# A nanobody interface on ribosomal protein uS9

A helical tyrosine is the landmark of this site on the bacterial small ribosomal subunit protein uS9, offering both an aromatic ring and a hydroxyl group to a nanobody binder. All structures and binding effects described here are a prediction model's estimates, and none has been measured.

Target: MAATNTNYGTGRRKSAVARVWIQPGEGKITINGREFAHYLGRPVLEILVKSPLVHLGMEGRWDVKATTKGGGITGQAGAIKLGISRALVEYDETLRKELRAGGFLTRDPRIKERKKYGRKKARRGFQFVKR

Starting nanobody: QVQLVESGGGSVQAGGSLRLSCAASGVTSSILDMGWFRQAPGKQREFVAAISGLKGQTYYADSVKGRFTITRDNAKNTMYLQMDSLKPEDTAVYYCNALERISPGSSKDYWGQGTQVTVSS

In silico complex, binder last:
């Protein structure tokens, strides 16, 4: 009867693969058994990994455990980001729409800009050119 | 505004039981994830248990698994923590917590004032 104590998601970015487990907690993040800031070594990657939680206003409320294989550290951070996003959807399906709109549920973040606009023709309907 | 009121704390001997309640008021049409945290003197507040608003899925800290049970009455917006086999290390102020999702990209934390649990050896 020990209730499910984690929610799970996987992510990929380039050749990096991540497996991610989340549970309510105090905001601890570990990657491959190490504290995430120490593992990543760069503040920009720390921000990237936390971004799904920050987007939802849930920073500091989830403990995250991740394991990664392959790729470089930047690819691994992207894979973990996607994995966290998928674990959050497993936790609460109503988060899917918000996470998808922010581009958190794609392997390639460039795709989020195309999906946000729906299609280039919609923007073209305004006689304007983005700089 | 969500307001949280805890009750049910007190003193018991080791091995005893207590049941905490947390009533939430001011909840309108939002999903409310609820949980318990505790803080012993001189220590950081730590997670105890949670129950999700949508699925009712329960989560427990390792230190309380098998001894504590969280439940929720959605009609009353009231959460309960049954604490069995209590140990002196469970002594702490227990805080009810709720996370309200107000709108996309917006969540708001609410905390109760706390209820004391004291477990004597």
């Amino acid at each position: 009867m020990a209730a499910t104590n984690t929610n799970y998601g996987t992510g990929r970015r380039k050749s990096a693969v991540a497996r991610v487990w989340i549970q309510p907690g105090e905001g601890k993040i570990t990657i491959n058994g190490r504290e995430f800031a120490h593992y990543l070594g760069r503040p920009v990657l720390e921000i990237l990994v936390k971004s799904p939680l920050v987007h939802l206003g849930m920073e500091g409320r989830w403990d995250v455990k991740a394991t990664t294989k392959g790729g470089g550290i930047t690819g691994q951070a992207g894979a973990i980001k996607l994995g966290i996003s998928r674990a959050l959807v497993e936790y609460d399906e109503t988060l899917r729409k918000e996470l998808r709109a922010g581009g958190f549920l794609t392997r390639d973040p460039r795709i989020k800009e195309r999906k946000k606009y729906g299609r280039k023709k919609a923007r073209r309907g305004f006689q304007f050119v983005k700089r | 505004q969500v307001q949280l009121v805890e009750s049910g704390g007190g003193s018991v001997q080791a091995g005893g039981s207590l049941r905490l309640s947390c009533a939430a008021s001011g909840v309108t049409s939002s999903i409310l994830d609820m949980g318990w945290f505790r803080q012993a003197p001189g220590k950081q507040r730590e997670f105890v248990a949670a129950i999700s608003g949508l699925k009712g899925q329960t989560y427990y800290a390792d230190s309380v698994k098998g001894r504590f049970t969280i439940t929720r009455d959605n009609a009353k917006n009231t959460m309960y923590l049954q604490m069995d086999s209590l140990k002196p290390e469970d002594t702490a102020v227990y805080y009810c917590n709720a996370l309200e999702r107000i709108s996309p990209g917006s969540s708001k934390d609410y905390w109760g004032q706390g209820t004391q649990v004291t477990v004597s050896s």

Numbering is sequential along each chain and follows no antibody scheme. That tyrosine, target Y91, initially meets CDR1 and CDR2, while CDR3 reaches target R61 and E98. Each trial alters the current lead, at first the starting nanobody.

## The target's N-terminal segment and the CDR3 tip

Trial 1, Y59N, replaces a CDR2 tyrosine that rests against target N5, N7, P24 and Y91 and hydrogen-bonds to N7. The resulting complex is predicted to be far looser than the starting one. Asparagine keeps P24 and bonds to the N5 backbone, but loses N7 and Y91. In this pose, it probably cannot span the surface the ring covered.

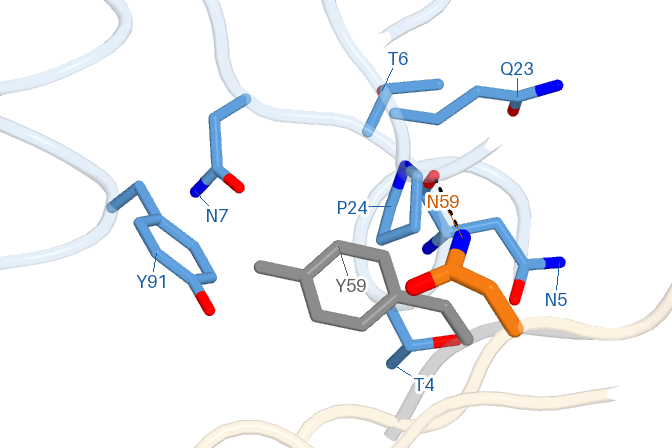
Y59N beside target N5, N7, P24 and Y91, with the old side chain gray, the new one orange and target residues blue. Each close-up shows one of several predicted models, with close polar atoms joined by dashes; the text goes by what most predictions agree on, which may be fewer bonds.

Trial 2, G105S/D109E, alters CDR3, where the G105 backbone hydrogen-bonds to target E98 and D109 forms a salt bridge with target R61. This form is expected to grip less tightly. E109 preserves the bridge, while S105 touches E98 without the backbone bond. That loss may matter, though neither change is tested alone.

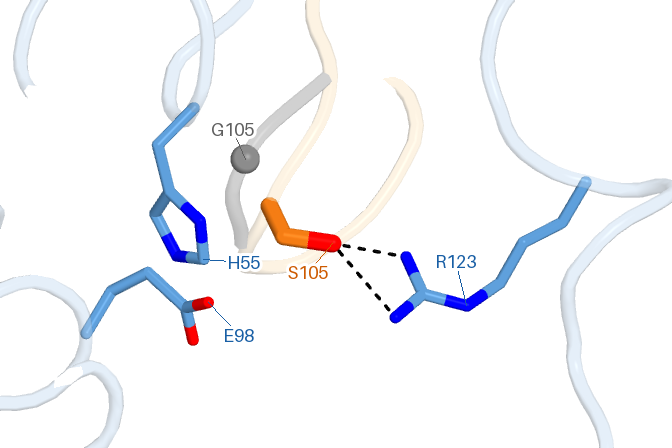
G105S near target H55 and E98, with the old binder laid onto the new pose.

Trial 3, G105R/S107A, changes the same glycine along with CDR3 S107, which hydrogen-bonds to the target L56 backbone and touches G57. The model predicts improved binding, and the variant becomes the current lead. R105 lies against target H55 and E98 and hydrogen-bonds to H55, whereas A107 only grazes L56 and G57. Binder D33 also gains a salt bridge to target R61. A long cation plausibly suits the acidic E98 neighborhood, but the changes share the credit.

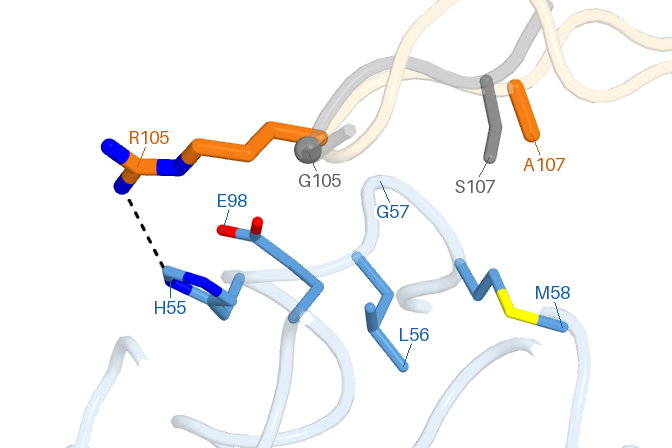
G105R/S107A with target H55, L56, G57 and E98.

## CDR2 and the region around target D92

Trial 4, L54A/S106R, changes a CDR2 leucine resting on target D92 and a CDR3 serine that brushes target L56 and G57. With both in place, predicted binding is about the same, and the lead is kept. Alanine still reaches D92 and arginine scarcely meets L56, suggesting that bulk at these positions contributes little here.

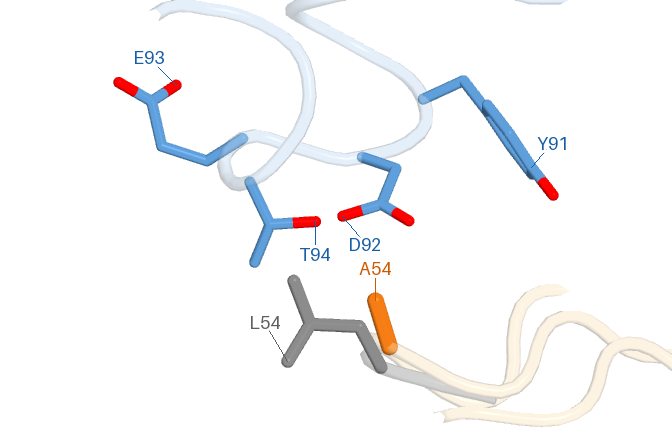
L54A beside target Y91, D92, E93 and T94.

Trial 5, L54S/R101M, alters that leucine again, together with CDR3 R101, which now hydrogen-bonds to the target L56 backbone. If both are applied, binding is expected to fall sharply. The model cannot place this variant reliably. Methionine lacks arginine's charge and hydrogen-bond donors, a possible cause, but the serine may also contribute.

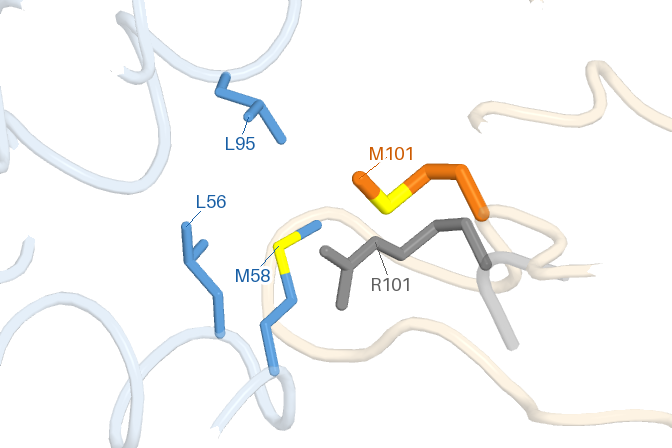
R101M near target L56, M58 and L95.

Trial 6, K55N/Y59G, removes the CDR2 lysine that bonds to the target E90 backbone and the tyrosine spanning target N5 to N7, Q23 and P24. The complex is predicted to be about as tight as the lead's, and neither change is retained. The binder shifts, bringing its N55, S52 and L54 against target Y91, while G59 makes almost no contact. This rearrangement may compensate for the missing ring in a way Y59N did not.

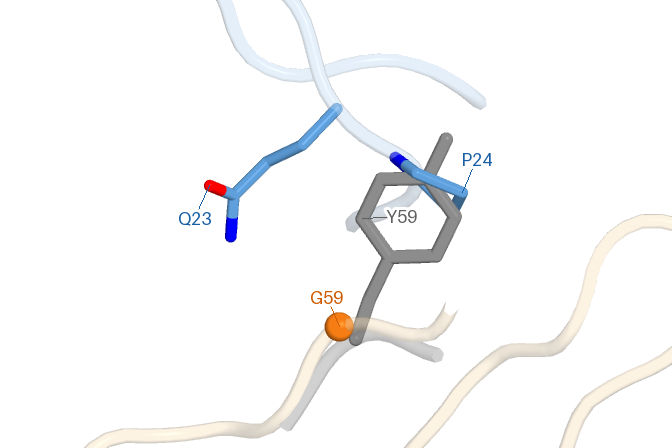
Y59G near target Q23 and P24, with the old binder laid onto the new pose.

## CDR3 between target E98 and R61

Trial 7, R105Y, replaces the arginine that contacts target E98 and hydrogen-bonds to target H55. This form is predicted to grip far less tightly. Tyrosine keeps E98 but loses H55, and binder contacts with target R61, Y91 and D92 also lapse. Size alone evidently does not suffice, and arginine's charge and flexible reach probably both count.

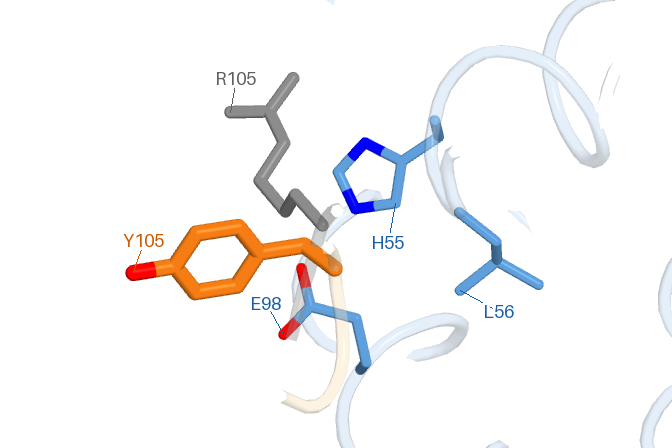
R105Y with target H55, L56 and E98.

Trial 8, P104L/A107G, changes a CDR3 proline lying against target E98 and the alanine skimming target L56 and G57. The model predicts impaired binding. Leucine adds target T94, but glycine has no lasting partner, and binder L32, D33 and Q57 lose polar contacts. Both changes free the backbone, which may leave the loop less well organized.

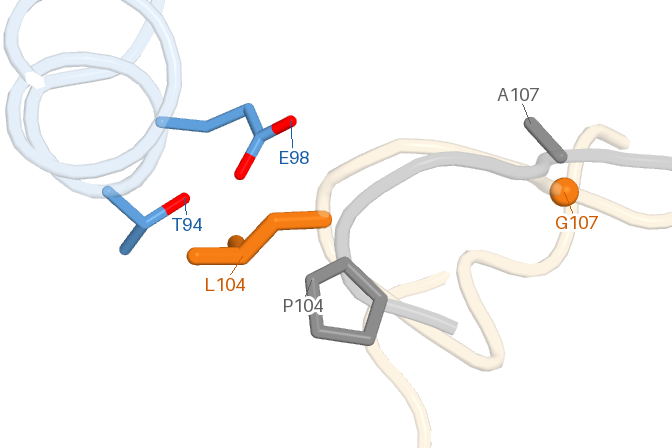
P104L/A107G near target T94 and E98, with the old binder laid onto the new pose.

Trial 9, D109V, removes the aspartate that forms a salt bridge with target R61. With valine in place, predicted binding is stronger, and this becomes the current lead. V109 still rests on R61, although binder D33 also loses its bridge to that residue and now lies against target Y91. Arginine's hydrocarbon stem can accept a nonpolar neighbor, and an exposed ion pair may scarcely repay the cost of shedding water.

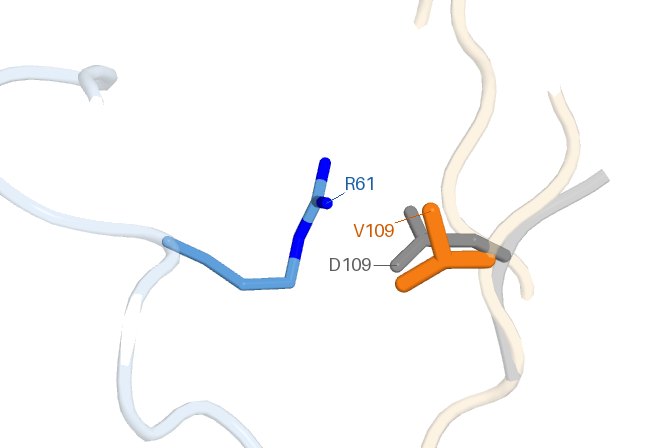
D109V beside target R61.

Trial 10, E100A, truncates a CDR3 glutamate with no persistent target contact. If it is applied, binding is expected to drop steeply. No dependable pose emerges, and the contacts do not explain why. The glutamate may support the loop's own conformation.

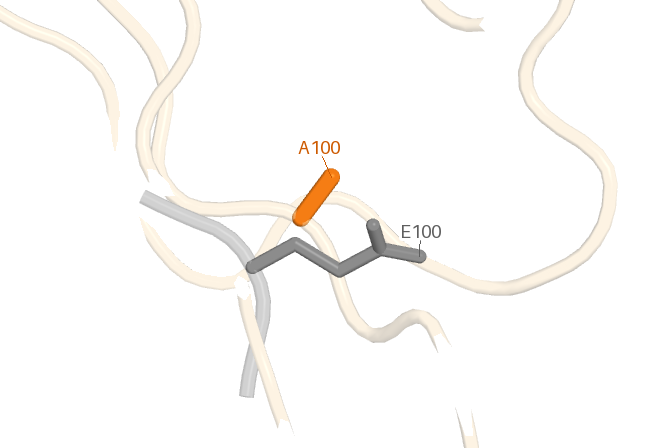
E100A, with the variant laid onto the earlier design's pose and no target residue close enough to draw.

Trial 11, R105G/A107S, restores two starting residues. In the lead, R105 touches target H55, bonds backbone to backbone with G57 and forms a salt bridge with E98, while A107 grazes L56 and G57. The complex is predicted to be far looser. The original hydrogen bonds to target E98 and L56 return, but apparently cannot replace the arginine's contacts. The pair from trial 3 thus still matters alongside V109.

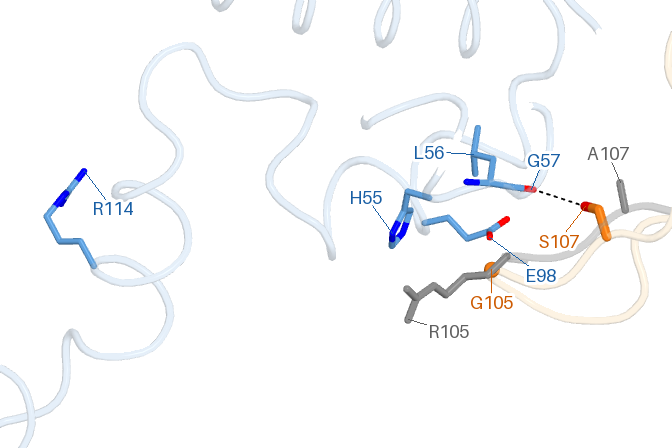
R105G/A107S with target H55, L56, G57 and E98.

## Target Y91 and the flanking helices

Trial 12, S52Y/S106P, changes two serines with only marginal contacts, in CDR2 to target Y91 and in CDR3 to target L56. This form is expected to grip less tightly. Y52 reaches target P24, W62 and Y91, while P106 stays peripheral, but binder L54 and K55 lose target D92 and E90. The ring may displace its neighbors, or the proline may constrain CDR3 unfavorably.

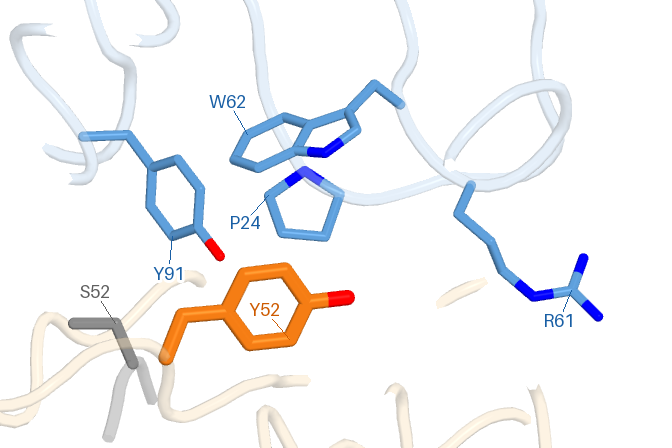
S52Y among target P24, R61, W62 and Y91.

Trial 13, R101W/P104S, replaces the arginine bonded to the target L56 backbone and the proline against target E98. The model predicts severely impaired binding and finds no convincing placement. As in trial 5, removing R101 accompanies loss of the pose, which hints at a need for arginine, although a second change confounds both cases.

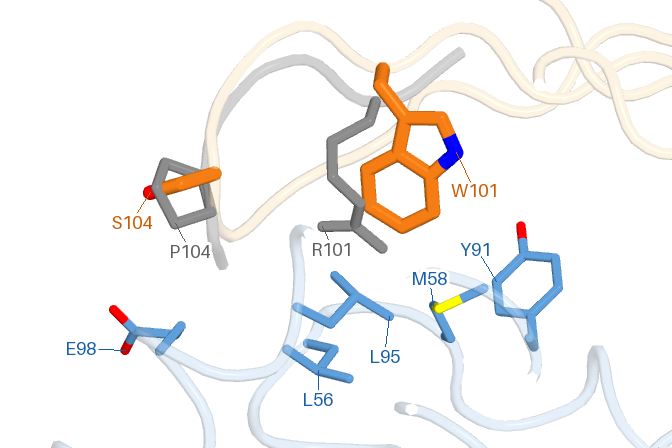
R101W/P104S laid onto the earlier design's pose, near target L56, M58, L95 and E98.

Trial 14, D33N/S106R, changes the CDR1 aspartate that touches and hydrogen-bonds to target Y91, and the serine at the edge of target L56. With both in place, predicted binding is stronger, giving a new current lead. N33 keeps the Y91 bond and adds target P24, binder L32 engages target M58 and Y91, and R106 remains marginal. A neutral amide may be easier to bury here than a carboxylate, though its effect is not isolated.

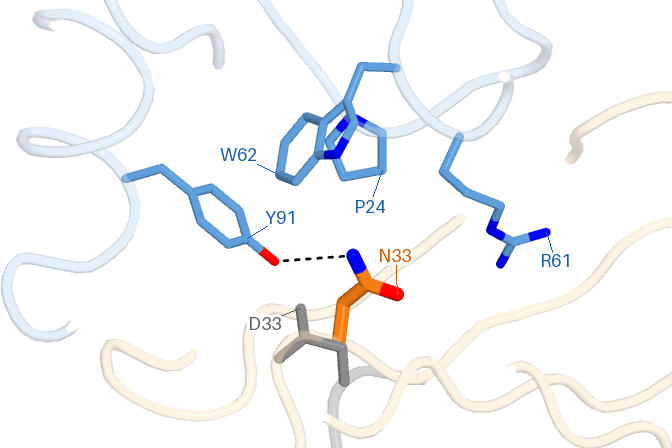
D33N among target P24, R61, W62 and Y91.

Trial 15, L54K/P104R, puts positive charges in place of the leucine on target D92 and the proline on target E98. If both are applied, binding is expected to fall markedly. R104 forms a salt bridge with E98, but K54 leaves D92 and only skims target T94. The bridge may not offset the loss of that contact or of proline's rigidity.

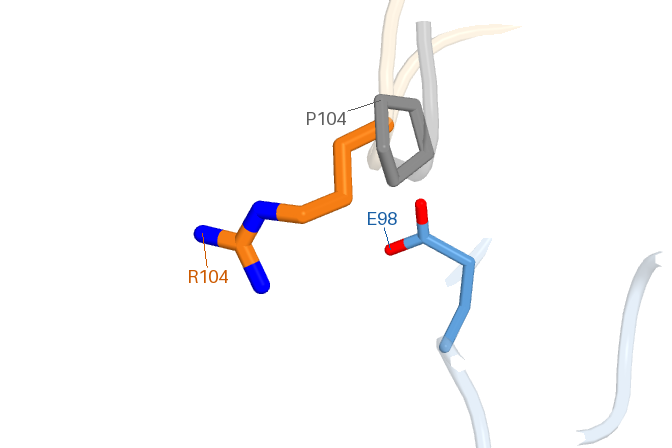
P104R beside target E98.

Trial 16, K55V, replaces the lysine bonded to the target E90 backbone. The complex is predicted to be far looser than the lead's. Valine finds no stable partner, the binder shifts, and its framework F47 loses a backbone bond to target E26. Position 55 probably needs a polar side chain, consistent with the asparagine tolerated alongside Y59G.

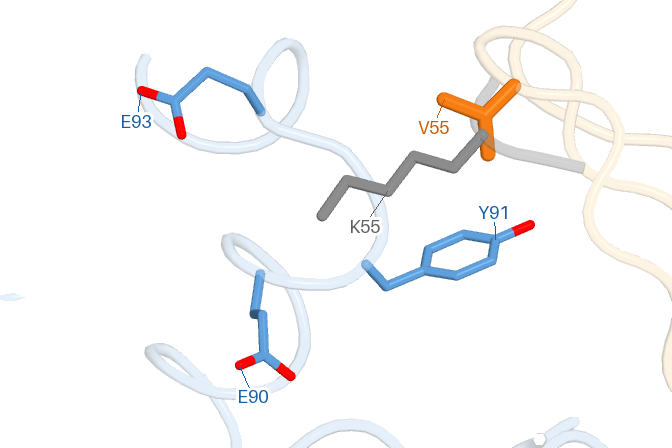
K55V near target E90, Y91 and E93.

## The interface as a whole

The best design overall comes from trial 14 and carries D33N/G105R/S106R/S107A/D109V. It is predicted to bind far more strongly than the starting nanobody, with a confidently modelled interface.

Final nanobody: QVQLVESGGGSVQAGGSLRLSCAASGVTSSILNMGWFRQAPGKQREFVAAISGLKGQTYYADSVKGRFTITRDNAKNTMYLQMDSLKPEDTAVYYCNALERISPRRAKVYWGQGTQVTVSS

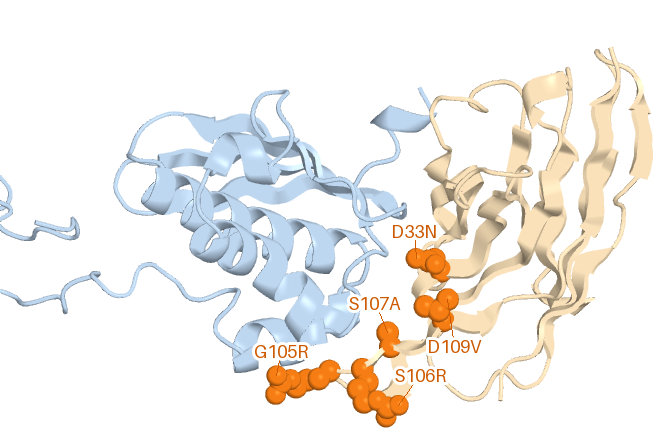
The final complex, with the target pale blue, the binder pale orange and side chains that differ from the start as orange spheres.

Around target P24 and Y91, the predictions favor a neutral hydrogen-bonding residue at binder position 33, a small one at 52 and, in this pose, tyrosine at 59, with framework F47 covering target P24 to E26. Binder K55 supplies a donor for the target E90 backbone. In CDR3, they favor arginine at 105 against target H55 and E98, paired with alanine at 107, and nonpolar valine at 109 against target R61. Binder E100 is best kept despite lacking a target partner, as are R101 and P104, on the weaker evidence of paired changes.

The predictions disfavor tyrosine at binder position 105, valine at 55 and asparagine at 59. They also caution against adding bulk or charge simply to gain a contact, since new contacts can come at the expense of those that already position the loops.